Designing an antibody Fv against a DUF4443 protein

The target is a DUF4443 domain-containing protein from a Thermoprotei archaeon, and the sequence used may be just one of its domains. Its site combines loops with parts of helices and strands, and carries both charged and nonpolar side chains.

Target sequence: MRLEELVVLLTIRYCGRAGRYQLSELLGLGEGKIRRILNKLKSEDLIEVKRGGSKLTEKGEKAIEEALAKMRVKKAIFFRGLEDDLKDKLLVCFQLKSVELGNIIELRDIAVREGAEGALIGVVKNREIFLPPDLGFLSKYFPKMWKYLKKSLIFEPSDVVVLSFSKDYGKALAGGIAIVRRLSARNL

Starting Fv, heavy and light variable domains: VH: QVQLVQSGAEVKKPGASVKVSCKASGYDFHAYRISWVRQAPGQGIEWMGWILALLLQINYAQKVQGRVTMTTDRSTSTAYMDLRSLRSDDTAVYYCARDPRIKVEGDTPDADRVVWGQGTTVTVSS VL: DVVMTQSPLSLPVTLGQPASISCRSSQSLLDSNGNTNLNWFQQRPGQSPRRLIYKASNRESGVPDRFSGSGSGTDFTLKISRVEAEDVGFYYCMQDFQSTYTFGGGTKVEIK

In silico complex, binder last:
């Protein structure tokens, strides 16, 4: 599966159902490019056209899960920011199997280079999310987000949590995927 | 106690650069925005930008974008504002300020207040 | 960017009397949560600024109750119910509705 195809599938899953215009606006891609991608996804039976736009098939859901698993991603969730510093931003969250992080600032710079406004990278520790190298627990700085993530993720020790954020959906998603791809390449 | 201590006064020629420091103490430095403002003699307050180290976010005022760089050094809890290509109308007192945030359990006593540095006079003259 | 306009530019006052300062924004400062993102700052002679009011009407801790803020949308007012000698100085409104902040031009309060 090509990265652009995964991006479109994840976006359709987030919306439940999405038309070409909506996908073009969300992703910042031309309608012609979106149509080409949708035609390919339809030809592979990964989406079906319904009244009001494209929807994932059961095969499409499985294709997303397989593509995410190849990148060591256990879960992907998208939500609006709950804290003042993240209000009006979309957060794209990826939970990955344990992987060596290296320099946290370099990982955040990857997301910013893709157009995101920033990223948070954490590690599951003591059933919470710790912000390396020594920033402490996410719950200290973002208690509302922590309450949501605690209900939404399955916490296994040493799992990695990547949170990319932006007012722009497409940029937040691009930032998060770029970090995930960098991290998944390190442990091949 | 929350405190912001700025570097000393600077005299510069047009075309030079100036880097003002703002050393923070008494709180989790990286968790709060640091704003920079300036005030020319006899003039009002002009916001220049803010930086938030925790999220690696920076916003500059449009008027100074392209000439200003804001950075932090977390190991010393110090924020920096570097203004390039100085002109005489950059003569001002420059202030750093810690923006407030929603106070959370275990946070510092002053989390919900704006805290100001003492100011740094920058004079640009030929 | 949001433009903030203050009036008057100079406000001579009599000790013990009320004072009122107006601020207008070029667009609404009301956010989707119902908060009005308007702040008031005081700067006494020779001192750093300090915030008096946030979210249009909330006093910052330690600010005397003679200071009050009001207004919504684009029109805002700072009131001093009884002016004291230490209230001399400059007053600024400031918007933090957007990620980029802007200040009003300021109002000088002085004893006549």
């Amino acid at each position: 599966m090509r990265l652009e195809e995964l991006v479109v599938l994840l976006t359709i899953r987030y919306c439940g159902r999405a038309g070409r215009y909506q996908l073009s606006e969300l992703l910042g891609l031309g309608e012609g490019k979106i149509r080409r991608i949708l035609n390919k996804l339809k030809s592979e039976d990964l989406i079906e056209v319904k009244r009001g736009g494209s929807k994932l098939t059961e095969k499409g859901e499985k294709a997303i899960e397989e593509a995410l698993a190849k990148m060591r991603v256990k879960k992907a969730i998208f939500f609006r920011g709950l804290e003042d510093d993240l209000k009006d931003k979309l957060l794209v969250c990826f939970q990955l199997k344990s992987v060596e992080l290296g320099n946290i600032i370099e990982l955040r710079d990857i997301a910013v280079r893709e157009g995101a406004e920033g990223a948070l990278i954490g590690v599951v520790k003591n059933r919470e999310i710790f912000l390396p190298p020594d920033l402490g627990f996410l719950s200290k700085y973002f208690p509302k987000m922590w309450k949501y993530l605690k209900k939404s993720l399955i916490f296994e020790p040493s799992d990695v949590v990547v949170l990319s954020f932006s007012k722009d959906y497409g940029k937040a998603l691009a930032g998060g995927i770029a970090i995930v791809r960098r991290l998944s390449a390190r442990n091949l | 106690q929350v405190q912001l201590v700025q570097s000393g006064a600077e005299v510069k020629k047009p075309g030079a650069s100036v880097k003002v420091s703002c050393k923070a103490s008494g709180y989790d430095f990286h968790a709060y925005r640091i704003s920079w403002v300036r005030q020319a003699p006899g003039q009002g307050i002009e916001w220049m930008g803010w930086i938030l180290a925790l999220l690696l976010q920076i916003n500059y005022a449009q008027k100074v974008q392209g000439r200003v760089t804001m950075t932090t050094d977390r190991s010393t809890s110090t924020a920096y504002m570097d203004l390039r290509s100085l002109r005489s109308d950059d003569t001002a007192v420059y202030y750093c300020a810690r923006d407030p945030r929603i106070k959370v359990e275990g946070d510092t006593p002053d989390a919900d207040r704006v805290v100001w540095g003492q100011g740094t006079t920058v004079t640009v003259s030929s | 960017d949001v433009v903030m306009t203050q009036s008057p530019l100079s406000l001579p006052v009599t000790l013990g009397q009320p004072a009122s300062i107006s601020c207008r924004s070029s667009q609404s400062l009301l956010d989707s949560n119902g908060n009005t993102n308007l702040n008031w700052f005081q700067q006494r002679p020779g001192q750093s600024p300090r915030r008096l009011i946030y979210k249009a009407s909330n006093r910052e801790s330690g600010v005397p109750d003679r200071f009050s803020g009001s207004g919504s949308g684009t029109d805002f007012t700072l009131k001093i119910s009884r002016v004291e000698a230490e209230d001399v100085g400059f007053y600024y409104c400031m918007q933090d509705f957007q990620s980029t902040y802007t200040f009003g031009g300021g109002t000088k309060v002085e004893i006549k």

Numbering runs sequentially along each chain and follows no antibody scheme. Nothing is measured in a lab: every structure and every effect is a computed prediction.

The site includes an acidic loop around target Asp84 and Asp85, a nonpolar patch of target Leu86, Leu120, Leu135, Phe142 and Phe165, and a helical stretch bearing target Lys140 and Tyr141. The starting Fv meets it mostly through the heavy chain and serves as the current lead.

Step 1 puts tyrosine in place of both heavy-chain His30 and Arg33, in CDR-H1. The predicted effect is strongly negative. In the lead, His30 rests against target Leu135 and Tyr141 and hydrogen-bonds to the latter, while Arg33 forms a salt bridge with target Asp85. Tyrosine is bulkier than histidine and lacks arginine's charge, so either change could matter. The variant has no reliable pose to tell them apart.

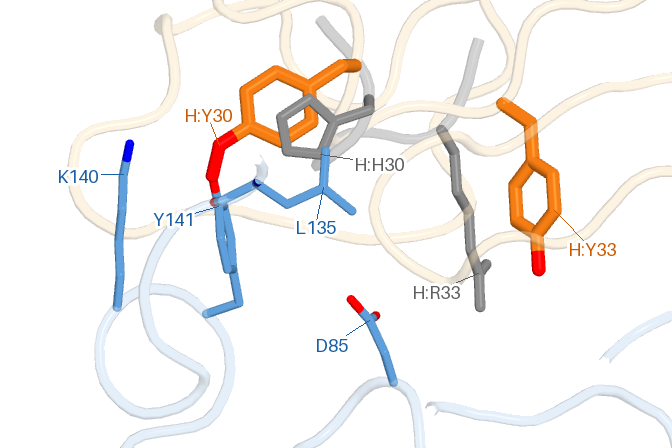
Tyrosines at heavy-chain 30 and 33 near target Asp85, Leu135 and Tyr141, with old side chains gray, new ones orange and target residues blue. In every panel, a dashed line is a polar contact in that particular model; the text counts only contacts that most of the models share.

Step 2 tries tyrosine in place of heavy-chain Arg33 with isoleucine in place of heavy-chain Leu54, in CDR-H2. Again the predicted effect is large and negative. Leu54 lies against the rings of target Tyr141 and Phe142, and isoleucine keeps its size while branching nearer the backbone. The lost charge opposite target Asp85 is a possible cause, but the placement is too uncertain to check.

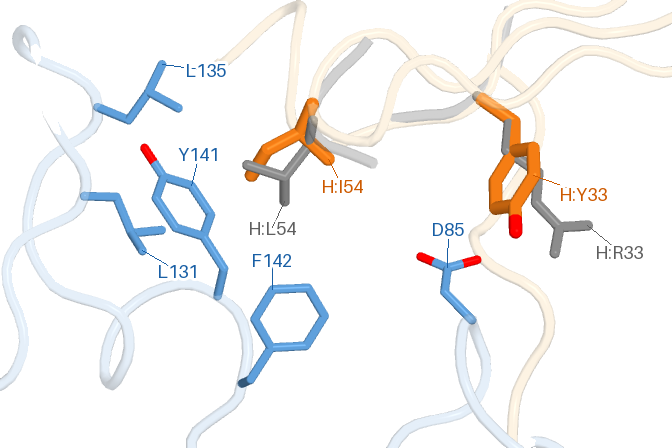
Heavy-chain Tyr33 and Ile54, laid onto the earlier pose, with target Asp85, Tyr141 and Phe142.

Step 3 makes three heavy-chain substitutions: phenylalanine in place of Leu55 in CDR-H2, and threonine in place of Arg101 and leucine in place of Val104 in CDR-H3. The prediction turns sharply negative. Leu55 nestles among target Leu86, Leu120, Phe142 and Phe165, where a ring may be too large. Arg101 touches target Tyr141 and hydrogen-bonds to its backbone, and Val104 contacts target Pro143. No dependable complex emerges, so the cause stays open.

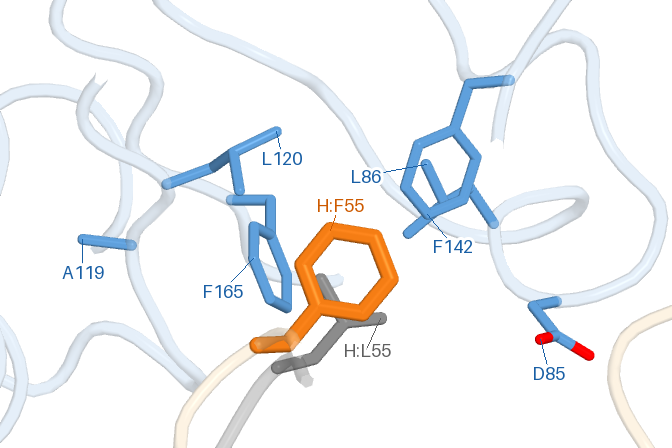
Phenylalanine at heavy-chain 55 with target Leu86, Leu120, Phe142 and Phe165.

Step 4 uses lysine in place of Arg33, phenylalanine in place of Leu54 and tryptophan in place of Arg101, all in the heavy chain. The predicted effect is strongly negative. Lysine preserves the charge facing target Asp85, but the other substitutions bring large rings to positions that both touch target Tyr141. Crowding is plausible, though the pose is too doubtful to show it.

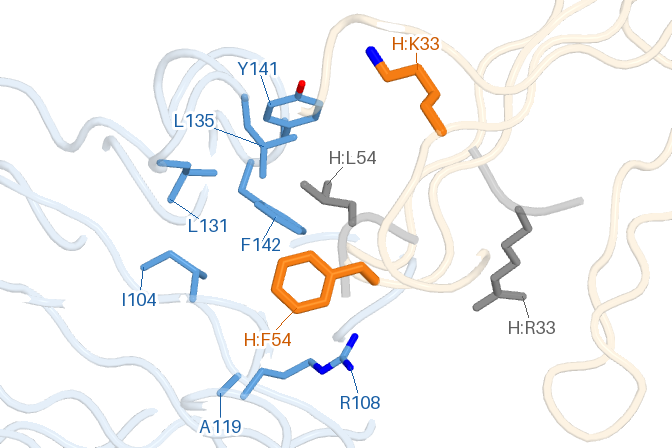
Heavy-chain Lys33 and Phe54, with target Leu135, Tyr141 and Phe142.

Step 5 pairs tyrosine in place of heavy-chain Arg33 with threonine in place of heavy-chain Gln57, in CDR-H2. This has a large negative predicted effect. Gln57 leans on target Phe165, and threonine offers a shorter polar side chain there. The charge pairing with target Asp85 is also given up, and the Fv finds no clear position.

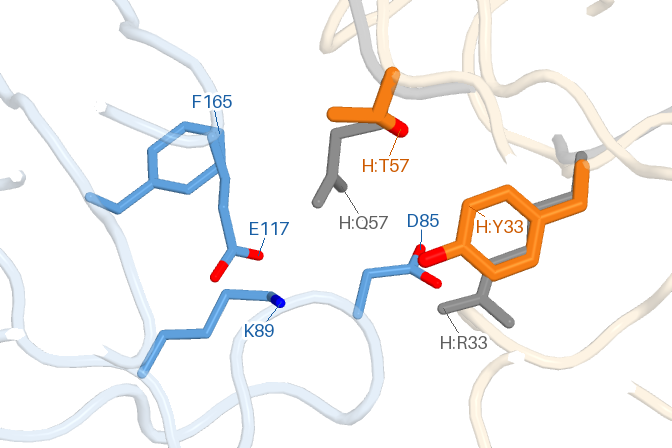
Heavy-chain Tyr33 and Thr57, laid onto the earlier pose, with target Asp85 and Phe165.

Step 6 combines isoleucine in place of heavy-chain Leu54 with tyrosine in place of light-chain Asn37, in CDR-L1. The predicted effect is negative. Asn37 has no lasting target contact, and the other change only reshapes the side chain beside target Tyr141 and Phe142. The pose becomes unreliable, for reasons the contacts do not reveal.

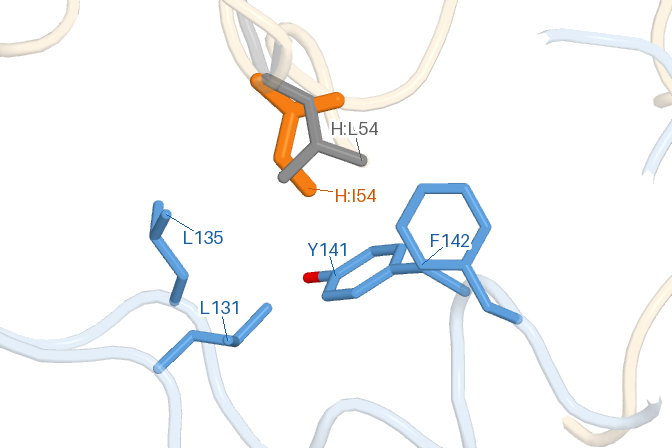
Isoleucine at heavy-chain 54, laid onto the earlier pose, with target Leu135, Tyr141 and Phe142.

Step 7 takes isoleucine in place of heavy-chain Leu54 and threonine in place of heavy-chain Gln57. The predicted effect is strongly positive, and this becomes the current lead. Ile54 retains target Tyr141 and Phe142 and also reaches target Leu135, while Thr57 stays against target Phe165. Heavy-chain Asp28 now touches target Tyr141 too. Three heavy-chain contacts disappear: the His30 hydrogen bond, the salt bridge from framework Arg74 to target Asp134, and Ile102 against target Asp84. The two branched side chains may seat CDR-H2 better on the nonpolar patch. Each has already appeared in a poorer variant, so the credit belongs to the pair.

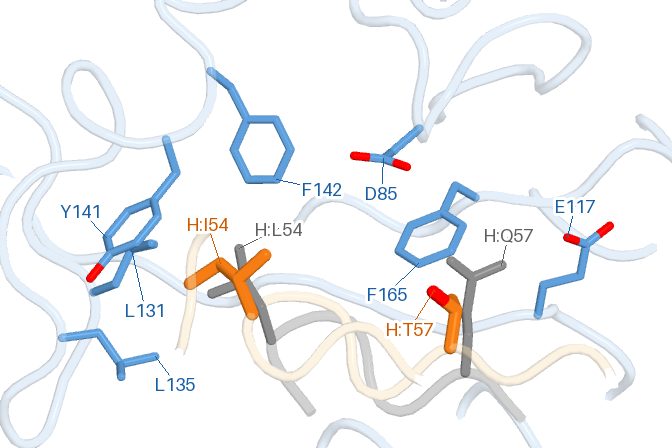
Heavy-chain Ile54 and Thr57 with target Leu135, Tyr141, Phe142 and Phe165.

Step 8 places tyrosine at heavy-chain His30 and Arg33, with aspartate in place of light-chain Asn33, in CDR-L1. The predicted effect is strongly negative. In the current lead, His30 touches target Leu135, Arg33 pairs with target Asp85, and light-chain Asn33 has no stable contact. As in step 1, the two tyrosines come with an unresolved pose, so the revised CDR-H2 does not rescue this combination.

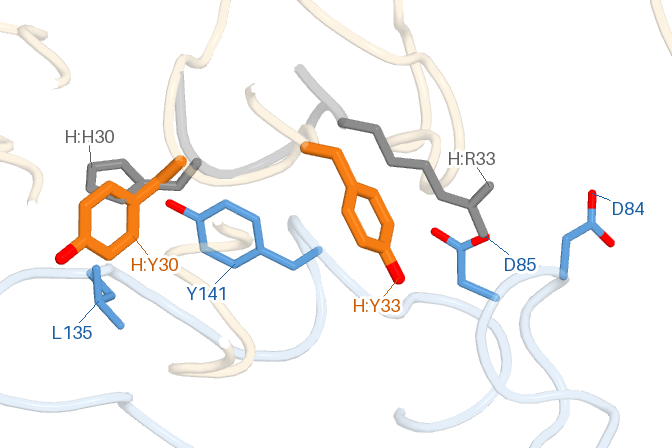
Tyrosines at heavy-chain 30 and 33 with target Asp85, Leu135 and Tyr141.

Step 9 introduces lysine in place of heavy-chain Pro100, in CDR-H3, and tyrosine in place of light-chain Asn37. The predicted effect is neutral, and neither is kept. Neither position holds a target contact before or after. Nearby, heavy-chain Ile102 gains target Asp85 and Tyr141, and heavy-chain Lys103 gains target Asp84. Removing proline may let the loop shift, but the added contacts bring no net benefit here.

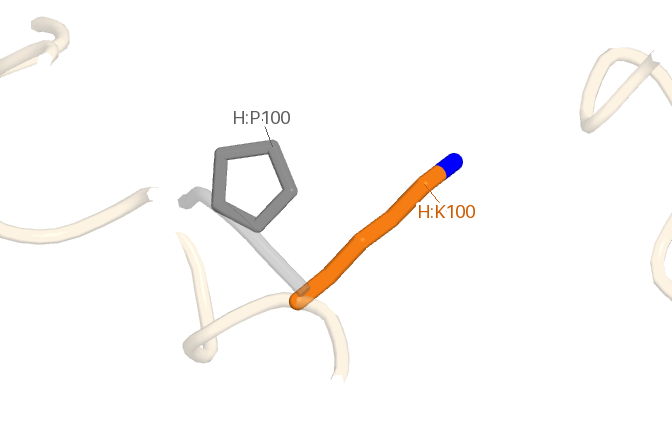
Lysine at heavy-chain 100, with no target residue close enough to draw.

Step 10 tests tyrosine in place of both heavy-chain Arg33 and light-chain Asn37. The result is a large negative predicted effect, with no trustworthy pose. Since the light-chain tyrosine is tolerated in step 9, suspicion falls on losing the salt bridge to target Asp85, at least in this lead.

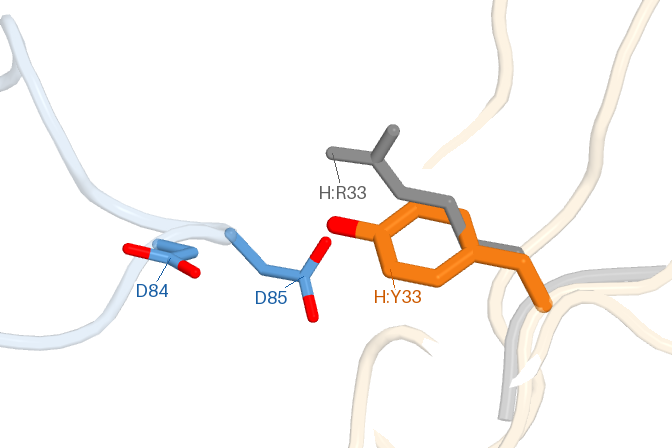
Tyrosine at heavy-chain 33, laid onto the earlier pose, with target Asp84 and Asp85.

Step 11 joins lysine in place of heavy-chain Pro100 with aspartate in place of light-chain Asn33. The predicted effect is positive, and both enter the current lead. Lys100 stays off the target, but the CDR-H3 contacts of step 9 return, suggesting that it rearranges the loop. Heavy-chain Lys103 forms a salt bridge with target Asp84 and a backbone hydrogen bond with target Asp85. Light-chain Asp33 ends up near target Asp84, a like-charge pairing that would normally repel. The contacts do not explain why this pair outperforms that of step 9.

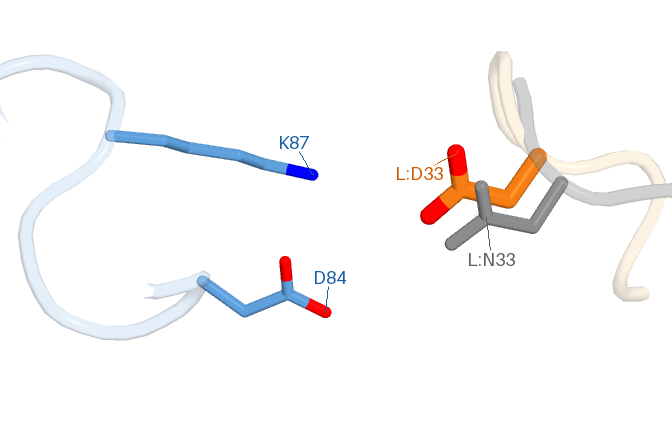
Aspartate at light-chain 33, with the old binder laid onto the new pose, near target Asp84 and Lys87.

Step 12 puts tryptophan in place of heavy-chain Ile54 and valine in place of heavy-chain Ile102, in CDR-H3. The predicted effect is strongly negative. Ile54 fits against target Leu135, Tyr141 and Phe142, and Ile102 spans target Asp85 and Tyr141. Tryptophan may overfill one spot or valine underfill the other, and the model settles on no firm arrangement.

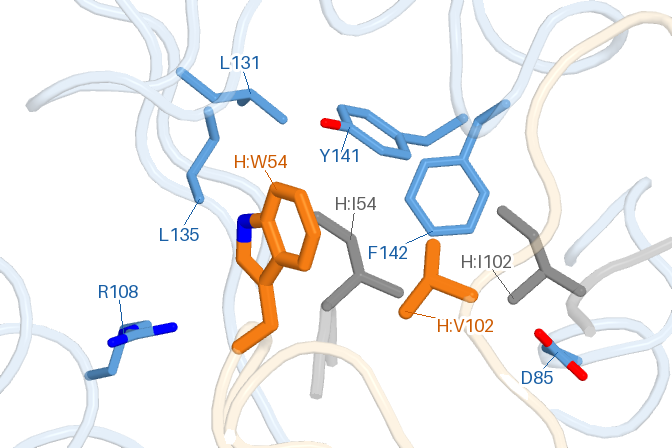
Heavy-chain Trp54 and Val102 with target Asp85, Leu135, Tyr141 and Phe142.

Step 13 brings valine in place of heavy-chain Leu55, glutamine in place of heavy-chain Ile102 and lysine in place of light-chain Asp33. Its predicted effect is large and negative. Lysine should remove the repulsion near target Asp84, but valine has less reach into the nonpolar patch, and glutamine puts a polar group beside target Tyr141. With the pose uncertain, none can be singled out.

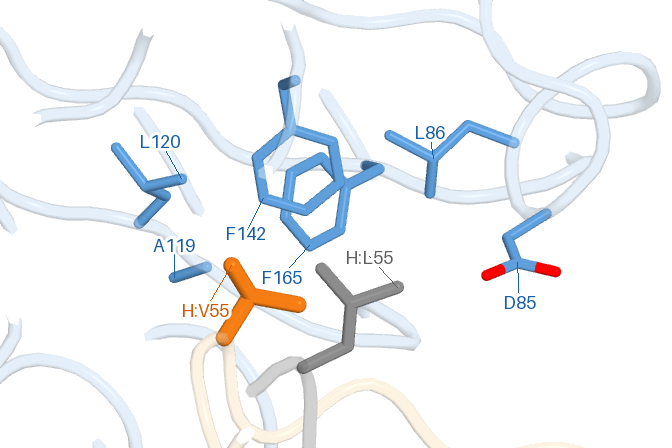
Valine at heavy-chain 55 with target Leu86, Leu120, Phe142 and Phe165.

Step 14 has serine in place of heavy-chain His30 and tyrosine in place of both heavy-chain Lys103 and Val104, in CDR-H3. The predicted effect is strongly negative. Ser30 only grazes target Leu135 and no longer reaches target Tyr141. Tyr103 lies against target Tyr141, abandoning the bonds to target Asp84 and Asp85, and Tyr104 loses target Pro143. Heavy-chain Ile102 picks up target Phe142, apparently too little to offset these losses.

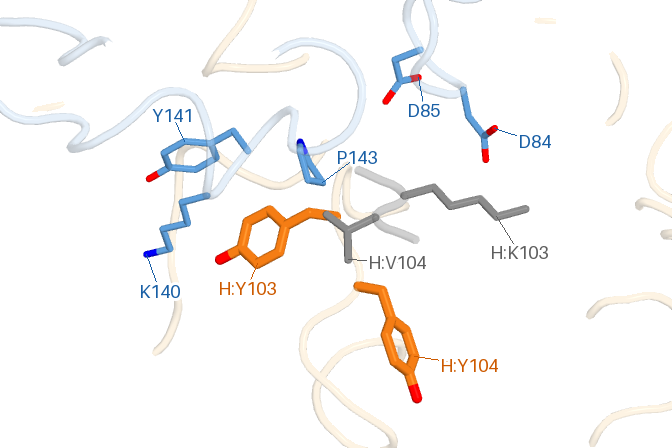
Tyrosines at heavy-chain 103 and 104 with target Asp84, Asp85, Tyr141 and Pro143.

Step 15 makes three heavy-chain substitutions: tyrosine in place of Arg33 and, in CDR-H3, phenylalanine in place of Asp99 and lysine in place of Arg101. The predicted effect is positive, and all three are carried forward. Tyr33 replaces the salt bridge with a hydrogen bond and packing against target Asp85, which heavy-chain Leu52 stops touching. Positions 99 and 101 have no persistent target contact in either this variant or its parent. Every earlier variant with Tyr33 fares badly, so context seems decisive. Heavy-chain Lys103 may now supply the charge the acidic loop needs, or Phe99 and Lys101 may help accommodate the ring.

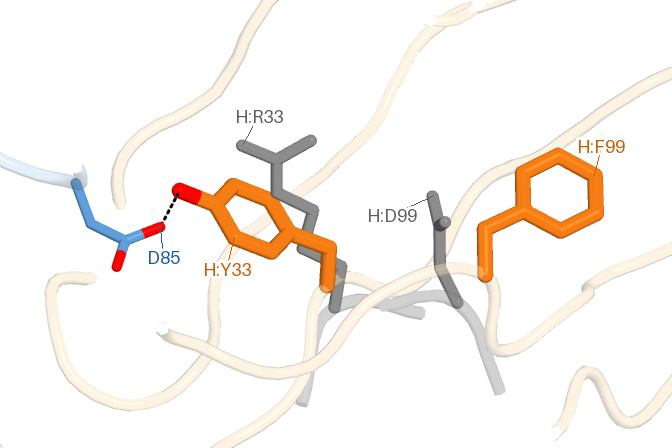
Heavy-chain Tyr33 and Phe99 with target Asp85.

That variant is the best overall, with a confidently modelled interface and a large predicted gain over the start. It carries heavy-chain Tyr33, Ile54, Thr57, Phe99, Lys100 and Lys101, and light-chain Asp33.

Final Fv: VH: QVQLVQSGAEVKKPGASVKVSCKASGYDFHAYYISWVRQAPGQGIEWMGWILAILLTINYAQKVQGRVTMTTDRSTSTAYMDLRSLRSDDTAVYYCARFKKIKVEGDTPDADRVVWGQGTTVTVSS VL: DVVMTQSPLSLPVTLGQPASISCRSSQSLLDSDGNTNLNWFQQRPGQSPRRLIYKASNRESGVPDRFSGSGSGTDFTLKISRVEAEDVGFYYCMQDFQSTYTFGGGTKVEIK

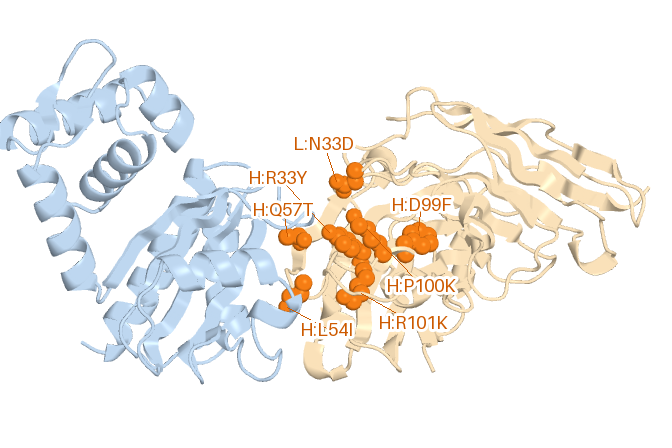
The whole final complex, with the target pale blue, the binder pale orange and side chains that differ from the start as orange spheres.

The predictions favor medium-sized aliphatic side chains on the target's nonpolar patch: heavy-chain Leu55 among target Leu86, Leu120, Phe142 and Phe165, and heavy-chain Ile54 against target Tyr141 and Phe142, paired with Thr57 on target Phe165. Target Tyr141 is also surrounded by heavy-chain Asp28, His30, Ala31 and Ile102, with Asp28 forming a salt bridge to target Lys140. At the edges, heavy-chain Leu56 meets target Arg108 and heavy-chain Val104 meets target Pro143.

At the acidic loop, the favored designs offer a positive charge and hydrogen bonds, ultimately from heavy-chain Lys103 at target Asp84 and heavy-chain Tyr33 at target Asp85. That tyrosine is favored only alongside the revised CDR-H3. The predictions disfavor variants with rings at heavy-chain 54 or 55, a shorter residue at 55, or replacements for His30, Ile102, Lys103 or Val104. Each of these is tested with other substitutions, so the warnings apply most firmly to the combinations.